Mutating a minibinder against a Cupriavidus adhesin

The target is an adhesin from Cupriavidus: MAGKDGDRRITGVAEGTAPTDAVNVNQLNRISQGIDQKFAGMDSRIRAVENRSNAGIASAMAMAGLPQAYLPNKSMVAIGAATFNGETGYALGLSRVSDNGSWIYKASGAASSRGDYGGAVGVGYQW

The starting minibinder is: DESIEEVAEEVKELFKEGFEVLDELAEEVKEEGDEDSPEMLKAIEKMKEALAEEKEVMLELLQ

A model of the two together, with the target as the first chain:
Amino acid sequence: MAGKDGDRRITGVAEGTAPTDAVNVNQLNRISQGIDQKFAGMDSRIRAVENRSNAGIASAMAMAGLPQAYLPNKSMVAIGAATFNGETGYALGLSRVSDNGSWIYKASGAASSRGDYGGAVGVGYQW
Amino acid sequence: DESIEEVAEEVKELFKEGFEVLDELAEEVKEEGDEDSPEMLKAIEKMKEALAEEKEVMLELLQ
Repeated sequence: MAGKDGDRRITGVAEGTAPTDAVNVNQLNRISQGIDQKFAGMDSRIRAVENRSNAGIASAMAMAGLPQAYLPNKSMVAIGAATFNGETGYALGLSRVSDNGSWIYKASGAASSRGDYGGAVGVGYQW
Repeated sequence: DESIEEVAEEVKELFKEGFEVLDELAEEVKEEGDEDSPEMLKAIEKMKEALAEEKEVMLELLQ
């Protein structure tokens, strides 16, 4: 369909419905918009995971910073906090050194700024 | 010498006494009563729940 006036458009095309129908520009635009919406949704979910992960790291850092009991027959309650990439974590710890000093036990609980939480426990023997 | 059973009893006492101290902390946060207190109390409660779960794990290690 070559003309003297350059390129030609095919106009008045209804939306295709059968497998052998032509697709019009409106159908293509809707597909493109749907793809854009899916990518935006994926990006939002990735950012949410990133933020929760950073907050989890902050809570682990708070646990790592907790002091522990170090004298025989003593117990300790400890509090810690940490930040990582704009997220915050908090931790509480309980620890004890046994009567003769040979055993050390500790437990910790942590919470993140994103509402996740966790815990840890450790037992040690020294001589 | 301390037996595993003696250590297990010390662990139970640690958590009993430790939770008493944590409950006092929570009460002080409640008495301060600023805008952040409800969120702080929720965090303390969640961390106490995590500690209670870890108490059971620790006692299992000492069987």

All structures and binding effects described here are computed predictions, not laboratory measurements.

What do M47→Y and M58→L, both in the binder's second helix, do to the starting design?

Result: The variant is predicted to bind worse. M47 originally lies against target residues Y90 to L92 and G109 to A111, while M58 meets the target's Y105, K106 and V121. Flexible methionines may fit these strands better than a ring or a branched chain, but the variant cannot be placed reliably, so its contacts are unknown. The starting sequence remains the working design.

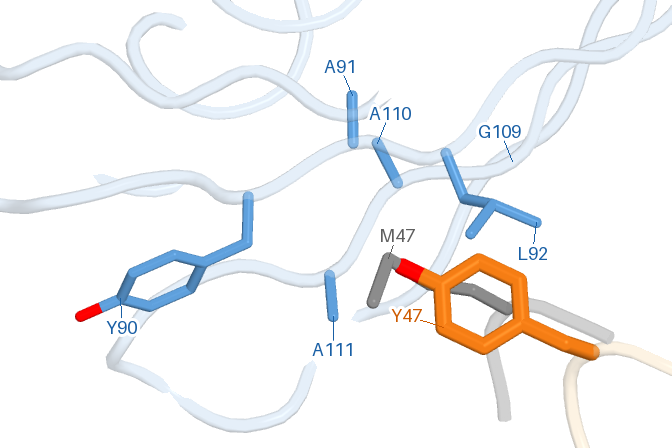
M47→Y, with the old side chain in gray, the new one in orange, and target residues Y90 to L92 and G109 to A111 in blue. These views use one predicted model apiece and draw its polar contacts as dashes; the text counts only contacts that most of the models share.

How does the binder fare with E2→H in its opening loop and L14→F in its first helix?

Result: The modelled interaction gets much weaker. E2 had hydrogen bonds to the target's S98 and D99 backbone, and L14 rested on target L94, S95 and R96. No dependable arrangement emerges for the variant. Lost hydrogen bonds or crowding by phenylalanine could be responsible.

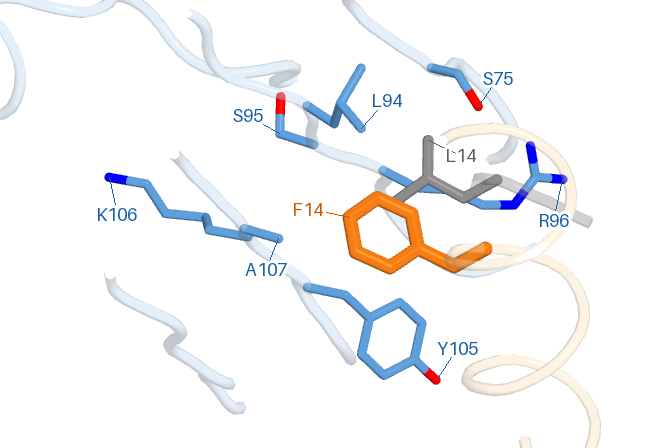
L14→F near target residues L94, S95, R96 and Y105.

What follows from V7→M alone, in the first helix?

Result: This mutation is predicted to boost binding, and it enters the working design. Methionine touches the same target residues as valine, W103 and Y105, but its longer, flexible chain may fit their aromatic rings more closely. Nearby, binder E10 gains packing against target R96 and a hydrogen bond to the D99 backbone.

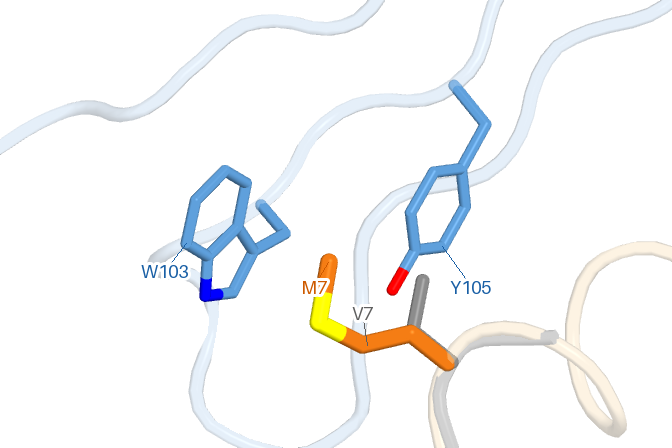
V7→M beside target residues W103 and Y105.

What happens with one mutation in each helix, V21→F and L51→V?

Result: The variant is expected to be a much weaker binder. Position 21 still touches target V77, while the shorter V51 keeps target L94 and S108 but no longer reaches A107. Binder K46 also loses target Y117, and M47 loses G109. Looser packing along the second helix is plausible, though this pair does not separate the two mutations.

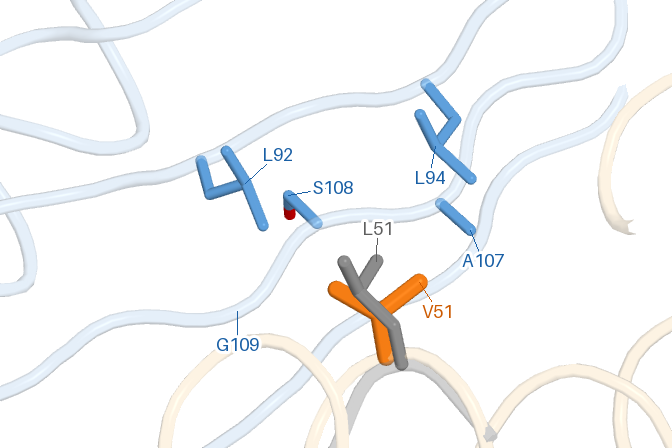
L51→V among target residues L94, A107 and S108.

What if V21→F is paired with K46→N in the second helix?

Result: The pair is predicted to diminish binding. F21 now reaches target I79 and L92 as well as V77. N46 keeps lysine's contact with target Y117 and adds a hydrogen bond to the G115 backbone. However, binder E2 and E10 lose their hydrogen bonds to the target's D99 backbone, which may outweigh the gains.

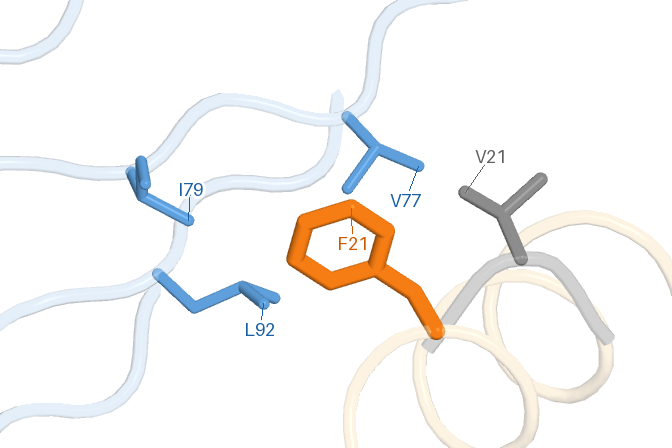
V21→F with target residues V77, I79 and L92.

How do M7→V and L51→M affect the working design?

Result: The modelled interaction becomes far weaker. The binder no longer settles into a clear position, whereas M7 had rested on target W103 and Y105, and L51 on L94, A107 and S108. Restoring valine undoes the earlier gain, but the starting design had a defined interface with V7, so methionine probably also fits poorly at position 51.

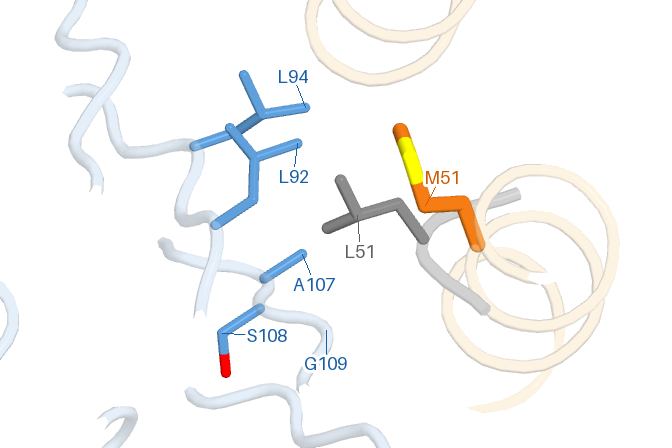
L51→M near target residues L94, A107 and S108.

What is the effect of E17→Y and L25→I, both in the first helix?

Result: The variant is predicted to bind much worse. E17 only grazed target S75, and tyrosine only grazes V77. I25 meets target I79, where leucine had no consistent partner. Binder E2 and E10 lose their hydrogen bonds to the target's D99 backbone, but other contacts form, and the size of the decline is not clearly explained.

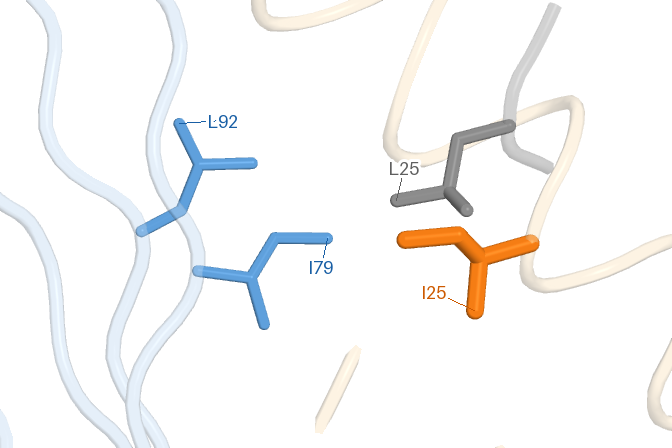
L25→I beside target residues I79 and L92.

What comes of two new leucines in the first helix, V11→L and F19→L?

Result: A much weaker binder is expected. V11 sat against target Y105, and F19 touched target L94 in the starting design. The variant's placement is too uncertain to read contacts from. Both positions stay hydrophobic, which suggests that size or shape matters at one or both.

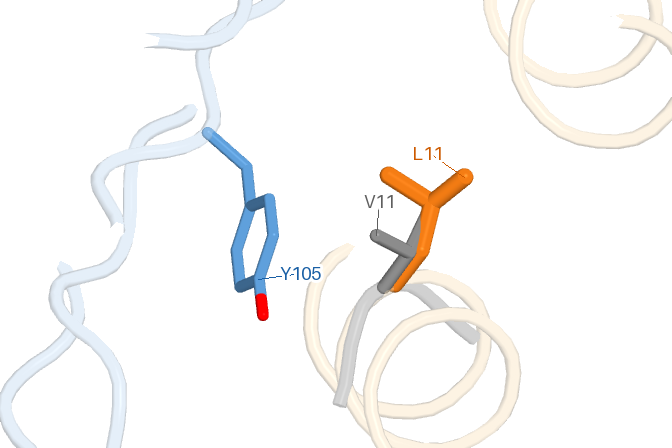
V11→L next to target residue Y105.

How does the binder respond to L14→Q with M47→L?

Result: These mutations are predicted to diminish binding sharply, leaving no reliable complex. Glutamine puts a polar amide where L14 met target L94, S95 and R96. Leucine has less reach than M47, which spanned the target strands carrying L92 and A110. Either change could spoil the fit.

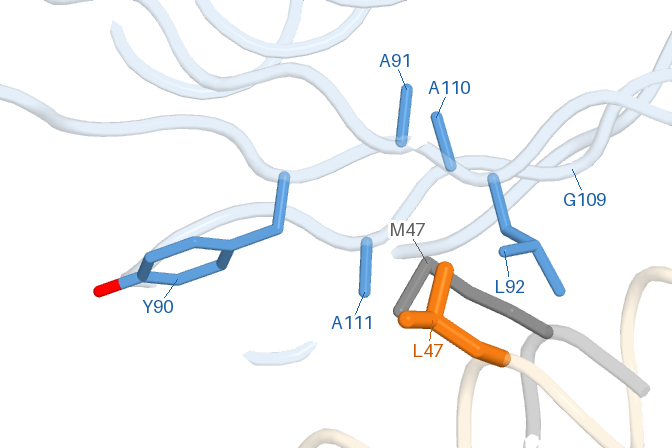
M47→L with target residues Y90 to L92 and G109 to A111.

And what about L14→E together with K46→V?

Result: The variant is predicted to bind far worse, and its position on the target is unresolved. Replacing L14 with a charged residue beside the target's hydrophobic L94 is probably costly. Valine also lacks the long chain that K46 laid against target Y117, and it is less favorable in a helix.

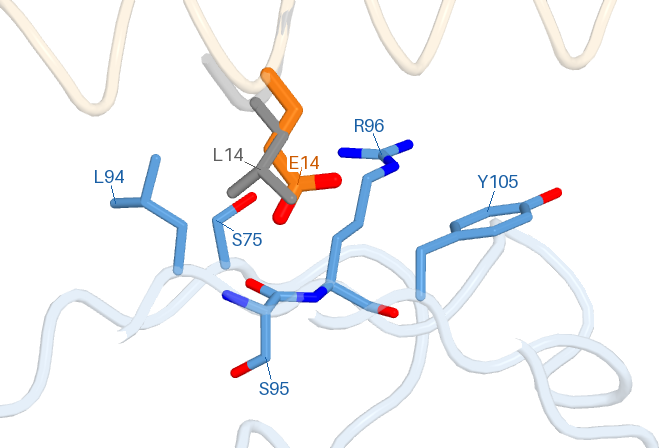
L14→E near target residues L94, S95 and R96.

What does K46→N do by itself?

Result: The modelled interaction gets weaker. Asparagine retains the contact with target Y117 and adds a hydrogen bond to the G115 backbone, but binder E10 loses its bond to the target's D99 backbone and binder L22 leaves V77. A new hydrogen bond need not be a net gain, since both partners must give up bonds to water.

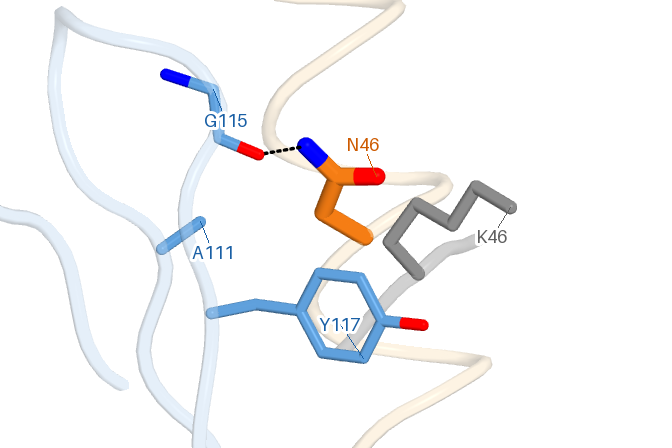
K46→N with target residues A111, G115 and Y117.

What does V21→F do by itself?

Result: It is expected to make a much weaker binder. The ring keeps target V77 and adds L92, while binder L22 loses V77 and F15 loses target L94. The larger side chain may disturb how the rest of the first helix sits.

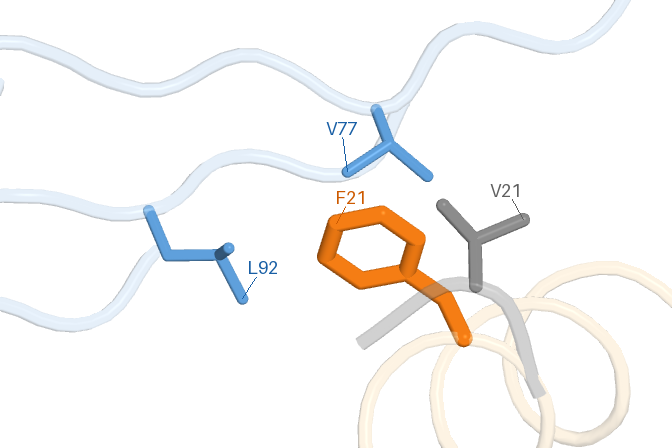
V21→F beside target residues V77 and L92.

How does V11→E, in the first helix, change the prediction?

Result: The variant is predicted to bind much worse, with no trustworthy bound structure. Valine offered a compact nonpolar surface to the ring of target Y105. Glutamate would probably have to shed water from its charged group to occupy the same place.

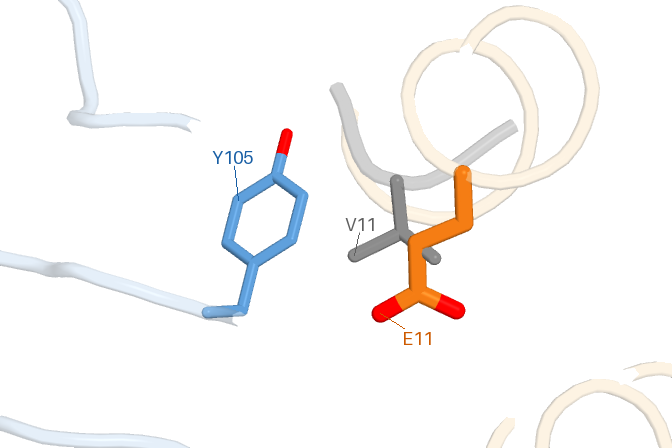
V11→E next to target residue Y105.

What happens with E24→R in the first helix and E54→D in the second?

Result: The modelled interaction gets stronger, and both mutations join V7→M in the working design. E54 lay against target G119, A120 and V121. The shorter aspartate touches A107, G119 and V121 and forms hydrogen bonds to the target backbone at S108 and A120. The small residues on these strands may leave their backbone accessible to a short polar group. Position 24 has no lasting target contact before or after, so D54 is the likelier cause, although neither mutation is tested alone.

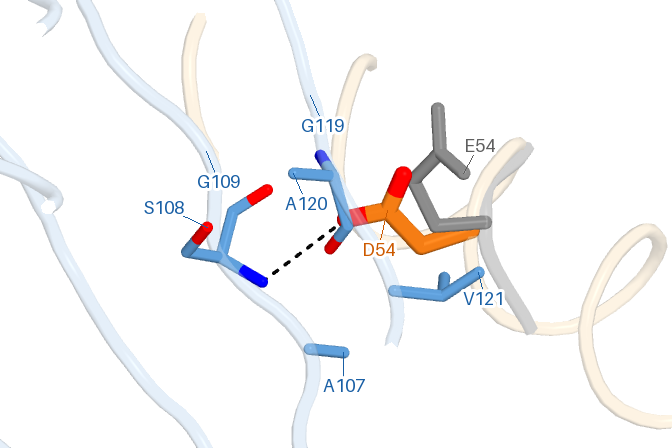
E54→D among target residues A107, S108, G119, A120 and V121.

On this new working design, what do I4→V in the first helix and K46→N produce?

Result: The variant is expected to be a weaker binder. Neither residue at position 4 engages the target consistently here. N46 again touches target Y117 and bonds to the G115 backbone, while binder E10 gains a salt bridge to target R96 but loses packing on S98 and Y105 and its bond to the D99 backbone. That bond disappears in every variant carrying K46→N, hinting at a shift in how the binder sits.

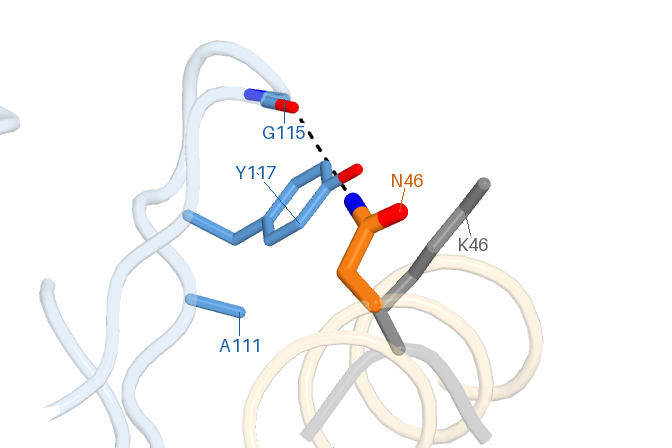
K46→N near target residues A111, G115 and Y117.

How does V21→F fare with R24 and D54 in place?

Result: It is predicted to diminish binding. Phenylalanine touches only target V77, as valine did, while binder E2 loses its hydrogen bond to target S98 and E10 its bond to the D99 backbone. The lost contacts differ among the F21 variants, but each is consistent with extra bulk unsettling the interface elsewhere.

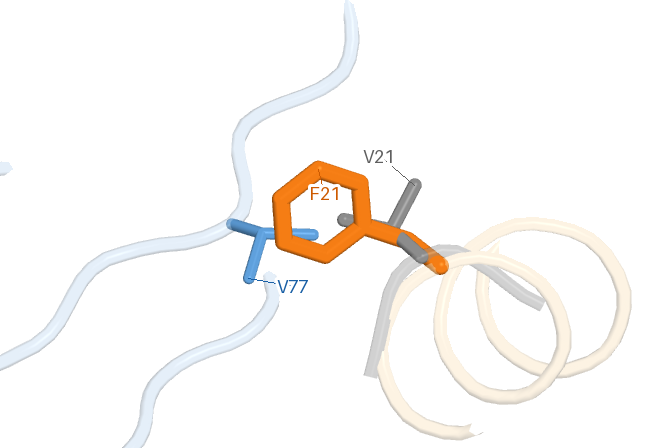
V21→F beside target residue V77.

What is the effect of E2→W in the opening loop?

Result: The variant is predicted to bind far worse. Glutamate formed hydrogen bonds to target S98 and the D99 backbone, whereas tryptophan simply leans on S98 and Y105. Binder E10 also loses its bond to that backbone. Removing a negative charge near the acidic D99 might look helpful, but the hydrogen bonds appear to be worth more.

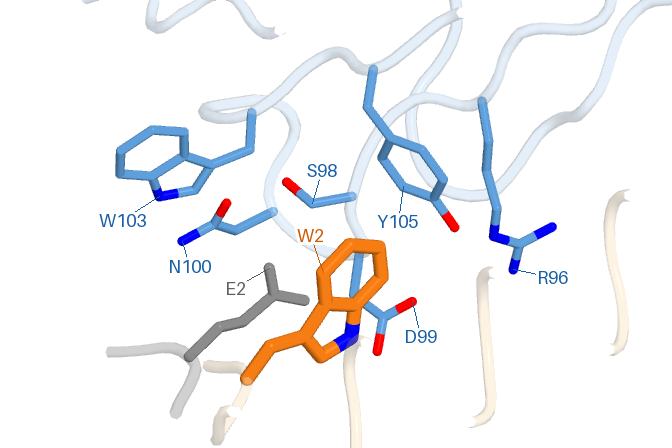
E2→W near target residues S98, D99 and Y105.

The best design overall carries V7→M, E24→R and E54→D. Its interface is modelled with confidence, and it is expected to be a much stronger binder than the starting design.

Its sequence is: DESIEEMAEEVKELFKEGFEVLDRLAEEVKEEGDEDSPEMLKAIEKMKEALAEDKEVMLELLQ

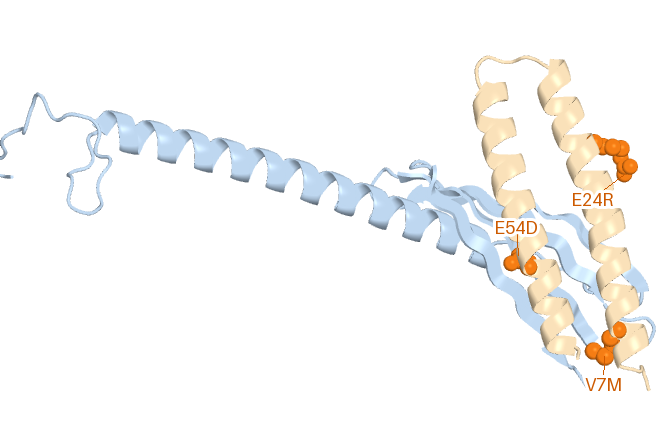
The final complex, with the target in pale blue, the binder in pale orange, and the side chains changed by V7→M, E24→R and E54→D as orange spheres.

For this target, the predictions favor closely fitted nonpolar side chains across its strands. On the binder's first helix, these are a flexible M7 against target W103 and Y105, a compact V11 against Y105, L14 and F15 around L94, a small V21 at V77, and L22 at L92. On the second helix, M47 spans the target's L92 and A110 strands, L51 covers L94 and A107, M58 meets Y105 and V121, and the long chain of K46 lies against Y117. Support for binder positions 14, 47, 51 and 58 comes from paired mutations, and for 15 and 22 from contacts alone.

The predictions also favor acidic side chains that can reach the target's backbone: binder E2 and E10 at the loop containing S98 and D99, and probably a short D54 at S108 and A120. They argue against charge at position 11, phenylalanine at 21, asparagine at 46 and tryptophan at 2, and against counting a new contact as a gain before checking what the rest of the interface gives up.